The target was the sporulation initiation factor Spo0A C-terminal domain-containing protein from Fournierella sp.

Target sequence: MNEQTYEQQLDRMLAELSVSKRLFGYPMLRRAVLLVAERPALIGAVTKELYPLVAAEFGMVPHQVEGAIRRALVSAWEKGDKMVQKVYFDHTISEKRGRPTNSEFIADLAERLRSGRVF

Starting minibinder sequence: MTREEFIKEIKDEIELVADELKFQLDMLEEALKIGEEELAPYYPDYTPEEYKEFQEKMRRNIKSYLKRTIEDAEEIIEEIKNYLQ

A model of the two together, with the target as the first chain:
């Protein structure tokens, strides 16, 4: 496995989804996805394990990480291409739910990295 | 790109950066209040020195992100200046 390849693919996917590099949550989201790609079990313990790991790395507390990622996700969803969003999240989006949760977003991108499926 | 499209994009970028600055200032304000008692549930095995070190790291990191976001604002101003030429 080439870590540079995962990072390059992730940056491409985040750009396609219109996640802005200007946001504080971009590097946190990016790191969260990479951690889950390496350790998939973390997606089952987002609040108890994943966010604390990211938070410790960035010198933050977990709710700050959650909020920063959520803000980045909200911005991306409002500004992004609806067809791209549908391609990425067709099994996680319903008419009643709309925007994916932080966990769903992270899980989807991590799985795409691990499977080698690019958009 | 039309003039109207450029103006809309610049307005959107300004709003994004302004909202980000507000968020980062809120985080800094919170960080000034966070001490050992607030950190212990997340990091229960830290020594008092490690809690203090974490507090200083938190404030330093948020300030660093503020500086980067200020640079983003300066970039947007430069884009406006270039458009006017």
């Amino acid at each position: 496995m080439n870590e540079q390849t995962y990072e390059q693919q992730l940056d491409r996917m985040l750009a396609e989804l219109s996640v802005s590099k200007r946001l504080f949550g971009y590097p946190m989201l990016r790191r969260a996805v990479l951690l889950v790609a390496e350790r998939p079990a973390l997606i089952g313990a987002v609040t108890k394990e994943l966010y604390p790991l990211v938070a410790a790395e960035f010198g933050m507390v977990p709710h700050q990480v959650e909020g920063a990622i959520r803000r980045a996700l909200v911005s991306a969803w409002e500004k992004g291409d609806k067809m791209v969003q549908k391609v990425y999240f067709d099994h996680t989006i319903s008419e009643k739910r709309g925007r994916p949760t932080n966990s769903e977003f992270i899980a989807d991108l991590a799985e795409r990295l691990r499977s080698g499926r690019v958009f | 790109m039309t003039r109207e499209e450029f103006i809309k994009e610049i307005k959107d970028e300004i709003e994004l950066v302004a909202d980000e600055l507000k968020f980062q200032l809120d985080m800094l304000e919170e960080a000034l209040k966070i001490g050992e008692e607030e950190l212990a549930p997340y990091y229960p095995d830290y020594t008092p020195e490690e809690y203090k070190e974490f507090q200083e790291k938190m404030r330093r990191n948020i300030k660093s992100y503020l500086k980067r976001t200020i640079e983003d604002a300066e970039e947007i101003i430069e884009e406006i200046k270039n458009y006017l030429q």

All structures and binding effects described here are model predictions, and experiments might show otherwise.

The first mutant, F54Q with K57R, was expected to bind about as well as the parent, the starting design. Both changes lay in binder helix 3. F54 had rested against target G59 and M60, whereas Q54 hydrogen-bonded to the G59 backbone. R57 kept the lysine's contacts with target A56 and G59 and added a bond to the backbone of target E57. The new bonds may have offset packing lost here and in two other places.

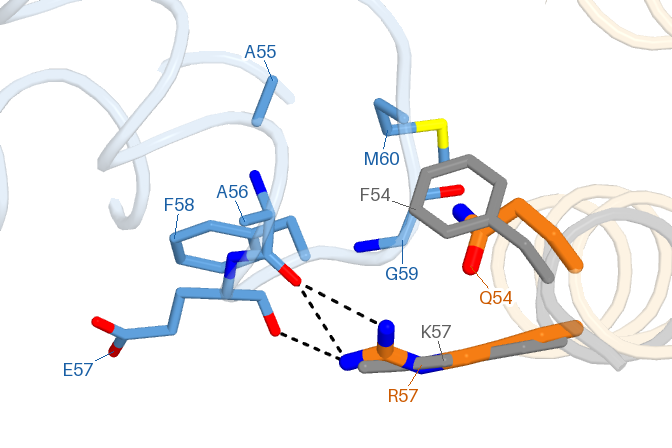
K57R and F54Q beside target A56, E57, G59 and M60, with old side chains in gray, new ones in orange and target residues in blue. Throughout, dashed lines are the polar contacts of just the one model drawn; the text follows the consensus of the predictions, so the two can differ.

Combining E20W and F23E in helix 1 gave what was expected to be a much weaker binder. The parent's E20 had lain against target L23 and F24, accepted a hydrogen bond from the F24 backbone and formed a salt bridge with R71. Binder F23 had packed against target F24, A68 and R71. The mutant could not be placed reliably on the target, so its contacts were unknown, but the changes removed both a paired charge and an aromatic packing surface.

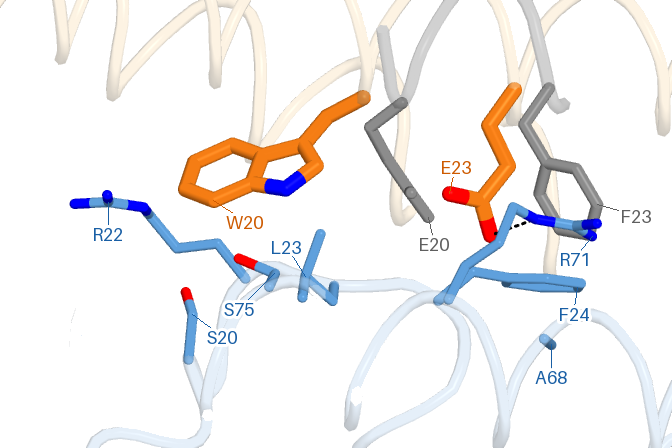
E20W and F23E near target L23, F24, A68 and R71.

The L16M/M58K mutant was also predicted to be far weaker. In helix 1, M16 preserved the leucine's contacts with target R22 and L23 and reached S20 as well. In helix 3, M58 had covered target G59 and M60, but K58 touched only G59. Losing this nonpolar methionine pairing was a plausible cost, as was the approach of binder R68 to the like-charged target R22.

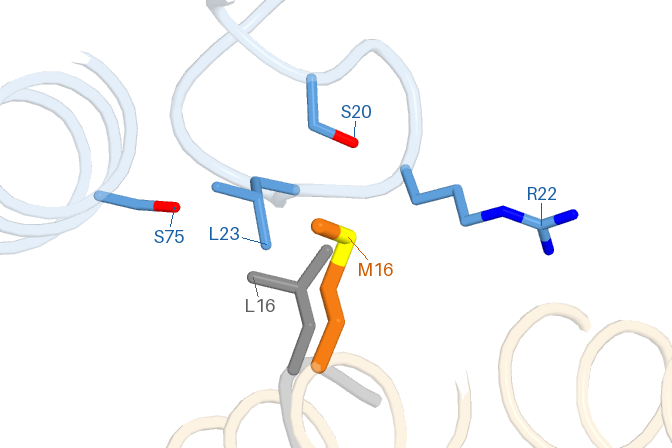
L16M near target S20, R22 and L23.

With F23Y and Y43F, expected binding was essentially unchanged. Binder Y23 retained the ring's packing against target F24, A68 and R71 and added a hydrogen bond to the A68 backbone. At binder loop position 43, phenylalanine still lay against target A56 but lost the tyrosine's bonds to the A56 and M60 backbones. Either the hydroxyls mattered little or the gain and loss cancelled.

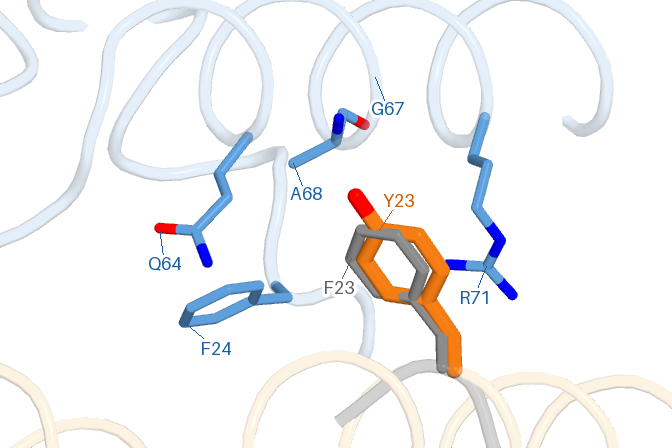
F23Y near target F24, A68 and R71.

E30D together with I34M likewise left predicted binding near that of the parent. E30, in binder helix 1, had hydrogen-bonded to target H63 and Q64, while the shorter aspartate only grazed Q64. In the following loop, M34 took over the isoleucine's contact with target V61. The glutamate's bonds therefore seemed dispensable in this setting.

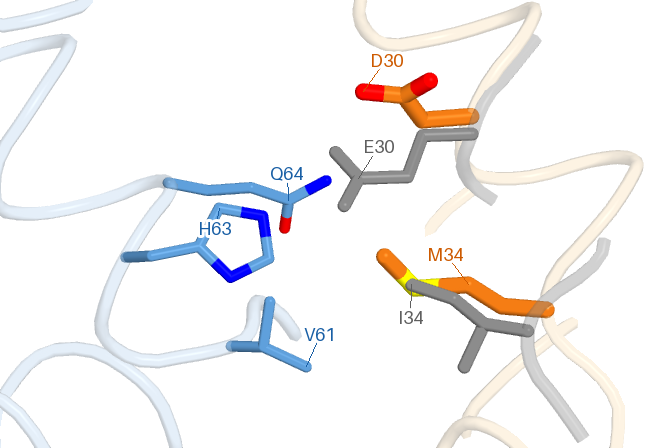
I34M and E30D near target V61, H63 and Q64.

Pairing I34M with F54Q yielded a binder expected to be neither stronger nor weaker. M34 again met target V61, but Q54 now made only marginal contact with G59 and M60. Binder Y43 and K57 lost interactions with target A56, while binder F23, Y42 and M58 gained contacts with target G67, H63 and V61, respectively. The interface appeared able to adjust to the missing ring.

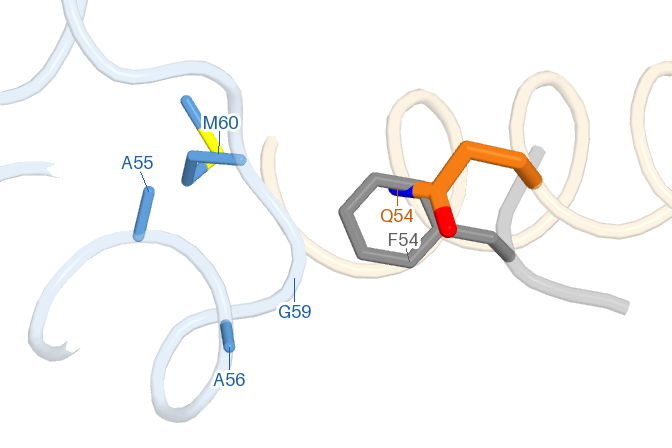
F54Q near target G59 and M60.

For E20L with M27V, the prediction was a much weaker binder. L20 still packed against target L23 and F24 but could form neither the backbone hydrogen bond nor the R71 salt bridge. Farther along helix 1, M27 had reached target F24, M60 and Q64, whereas the short, branched valine scarcely met the latter two. Binder D19 and F23 also lost hold of R71. Both changes could have contributed.

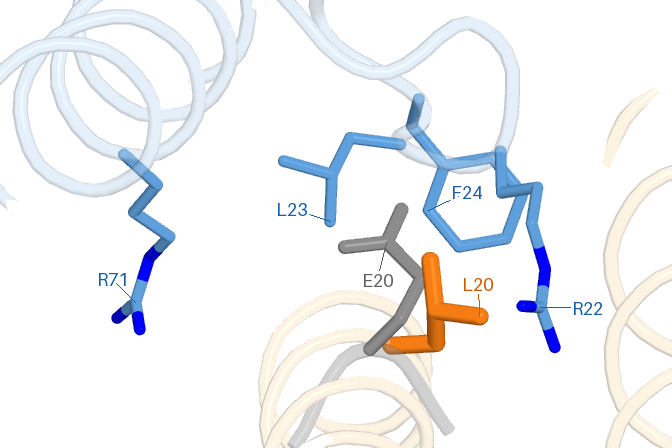
E20L near target L23, F24 and R71.

The mutant carrying E20Q and Y43D was expected to be considerably weaker than the parent. Glutamine, similar to glutamate in size but neutral, touched target F24 and bonded to the R22 backbone, giving up the F24 backbone bond and the R71 salt bridge. Binder F23 again left R71. This suggested a role for the charge, although D43 also lost all of the tyrosine's contacts with target A56 and M60.

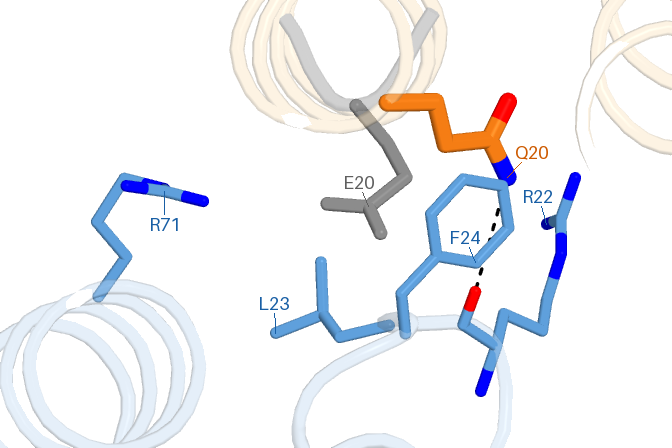
E20Q near target R22, F24 and R71.

V17A and E30I, both in helix 1, together made a markedly weaker binder in the model. V17 had only brushed target R22, and alanine made no lasting contact. I30 lost the bonds to target H63 and Q64, but so had the tolerated aspartate, so the contacts did not explain the drop. A nonpolar group may have suited this polar site poorly, or the smaller residue 17 may have loosened the binder's own packing.

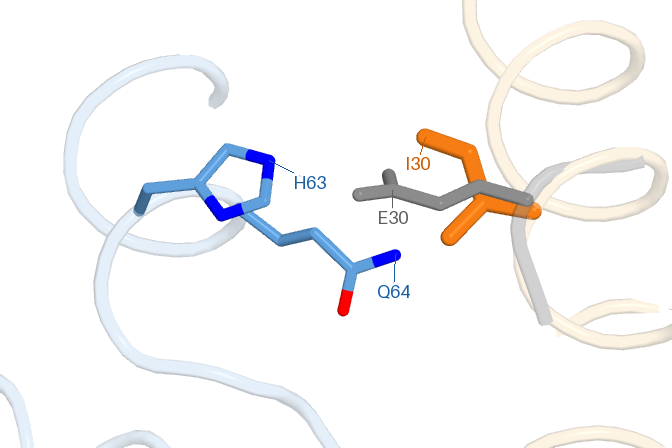
E30I near target H63 and Q64.

The M27L/G35S mutant was expected to be a stronger binder and became the parent. L27 kept the methionine's packing against target F24 and Q64, though not M60, and binder loop residue 35 made no persistent target contact as either glycine or serine. Binder I34 and Y43 lost contacts with target V61 and A56, respectively. The contacts thus gave no clear reason for the gain, although both new residues were less flexible than the old and might have steadied the binder.

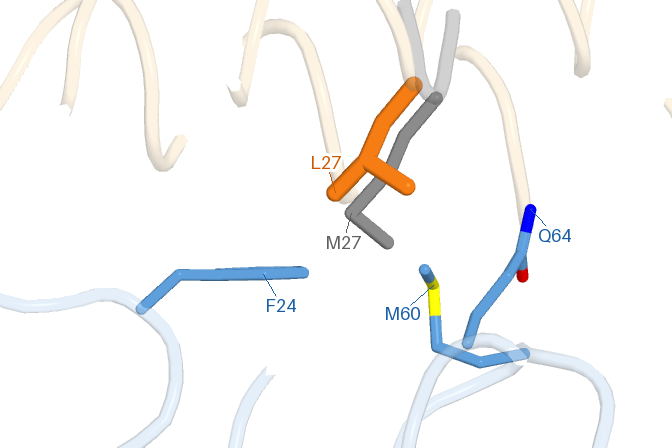
M27L near target F24, M60 and Q64.

Adding Y65E and T69V to helix 3 of this parent made little difference to expected binding. Y65 had packed against target F24 and P27, and glutamate retained only F24. V69 lost the threonine's faint contact with target R22. Elsewhere, gains such as a bond from binder R68 to the R22 backbone may have balanced losses such as the packing of binder F23 against target F24.

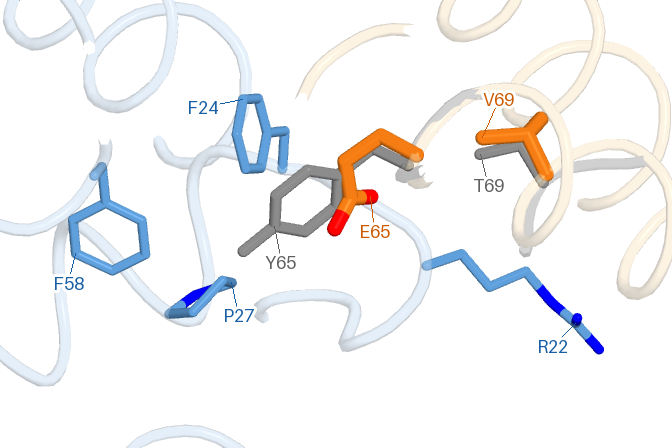
Y65E and T69V near target R22, F24 and P27.

A far weaker binder was predicted when E13K was combined with F23I. In helix 1, E13 had formed a salt bridge with target R22, and lysine put a positive charge beside that arginine instead. I23 touched only target R71, leaving F24 and A68, and the salt bridge between binder E20 and R71 disappeared. Charge repulsion and loss of the broad ring were both credible causes.

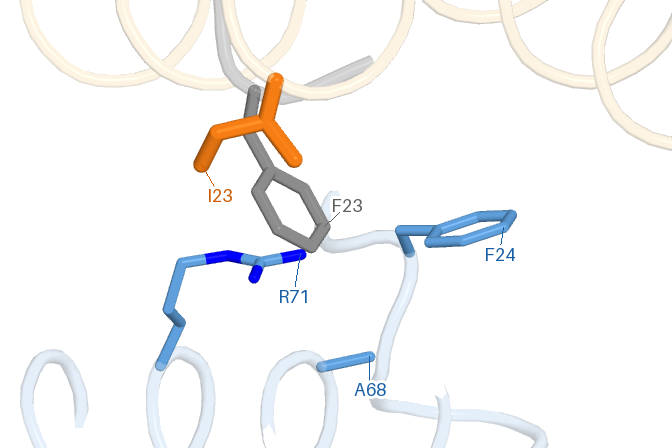
F23I near target F24, A68 and R71.

E30S with M58P was expected to weaken binding substantially. Serine, like aspartate before it, was too short to keep the bonds to target H63 and Q64. P58 gave up the methionine's packing against target M60 and hardly reached G59, while binder Y42 lost target V61. Proline also lacks a backbone amide hydrogen and may have distorted helix 3.

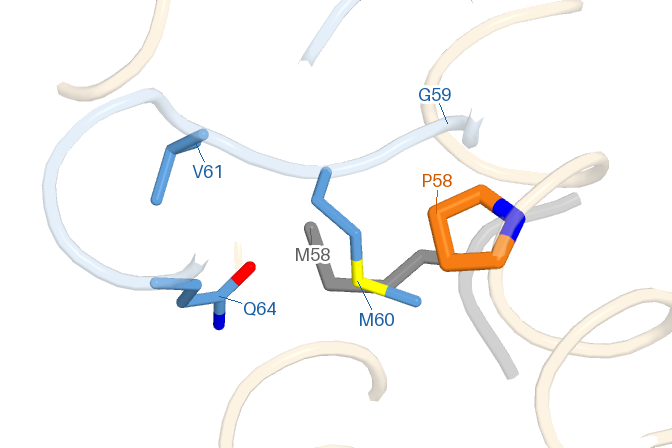
M58P near target G59 and M60.

The E20H/M58R mutant was likewise expected to be a much weaker binder. H20 behaved like the earlier glutamine, touching target F24 and bonding to the R22 backbone without pairing with R71. Binder D19 formed a salt bridge to R71 instead, apparently without compensating. R58 bonded to the backbone of target G59 but left M60, as did binder I62, so two regions of the interface were disturbed at once.

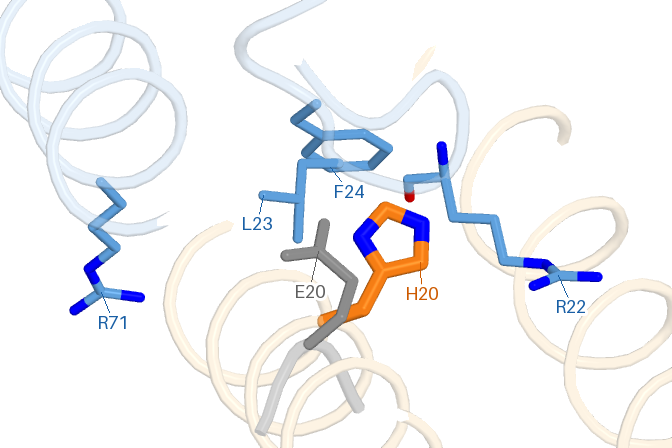
E20H near target R22, F24 and R71.

N61T and Y65K, both in helix 3, produced what was expected to be a stronger binder, and this mutant became the parent. T61 lost the asparagine's bond to the backbone of target F58 and only skimmed F24 and F58. K65 gave up target P27 but still lay against F24 and bonded to the R22 backbone, a role suited to its long chain and terminal amine. Binder Y43, M58 and I62 gained packing against target A56, Q64 and F24, respectively. These gains may have outweighed the losses, including binder E75's salt bridge to R22, but neither change was tested alone.

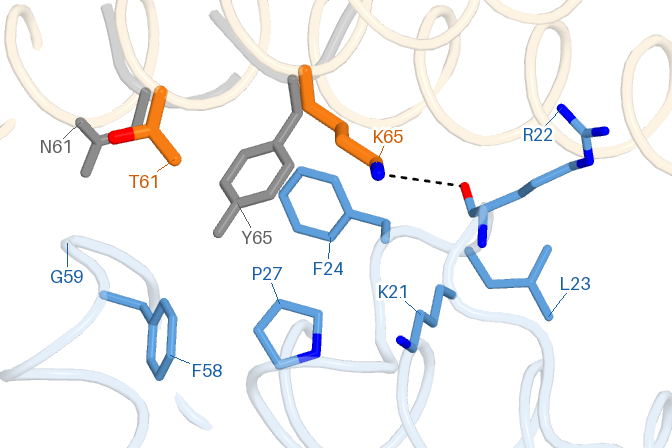
Y65K and N61T near target R22, F24, P27 and F58.

Against the new parent, F23Y with M58R was predicted to be much weaker. Y23 stayed on target F24 and R71 but lost A68. R58 exchanged packing against target M60 and Q64 for contact with G59 and a hydrogen bond to Q64, and binder E30 lost its bond to target H63. Because F23Y had been tolerated in an earlier background, the arginine was the likelier cause.

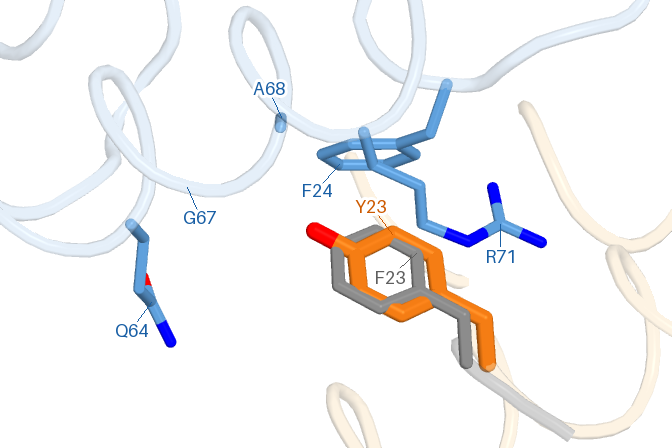
F23Y near target F24, A68 and R71.

The combination of F23D and K65L gave a binder expected to be far weaker. D23 formed a salt bridge with target R71, but binder E20 lost its own, and the ring's contacts with target F24 and A68 were gone. L65 still met F24 but could not bond to the R22 backbone. A second acid near R71 seemed a poor substitute for aromatic packing, though the lysine's removal may also have counted.

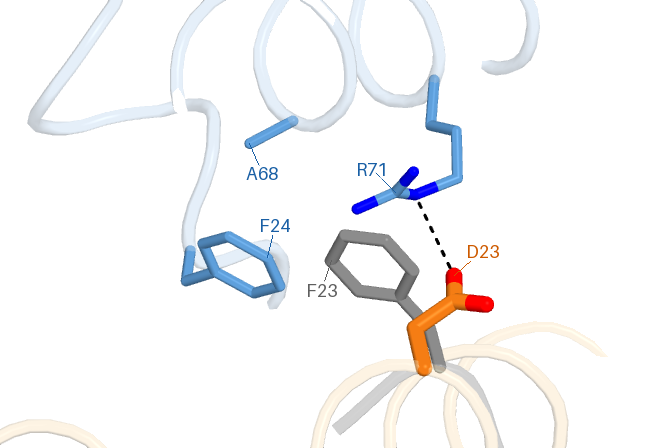
F23D near target F24, A68 and R71.

The best design carried M27L, G35S, N61T and Y65K. It was expected to be a much stronger binder than the starting design, and its interface was modelled with confidence.

Final sequence: MTREEFIKEIKDEIELVADELKFQLDLLEEALKISEEELAPYYPDYTPEEYKEFQEKMRRTIKSKLKRTIEDAEEIIEEIKNYLQ

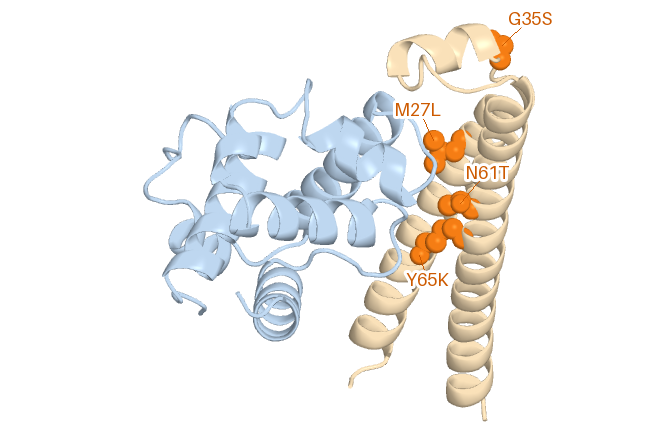
The final complex, with the target in pale blue, the binder in pale orange and side chains that differ from the start as orange spheres.

Overall, the predictions favored a binder that surrounded target F24 and M60 with nonpolar side chains and placed acids beside target R71 and R22. Since changes came in pairs, preferences at single positions remained inferences. The clearest were glutamate at binder position 20, bridging R71 and the F24 backbone, an aromatic ring at 23 against F24, A68 and R71, and methionine at 58 against M60. Leucine at 27 and lysine at 65, both lying on F24, appeared in the favored mutants alongside S35 and T61. Binder L16 and D72 held target R22, I62 met F24 and M60, and Y42, Y43, F54 and K57 lined the stretch from target A56 to P62.

Binder positions 34 and 54 tolerated the changes tried, as did 30 when it stayed acidic and 43 when it stayed aromatic. The predictions argued against replacing E20, removing the ring at 23, putting a basic residue or proline at 58, or setting a positive charge against the side chain of target R22.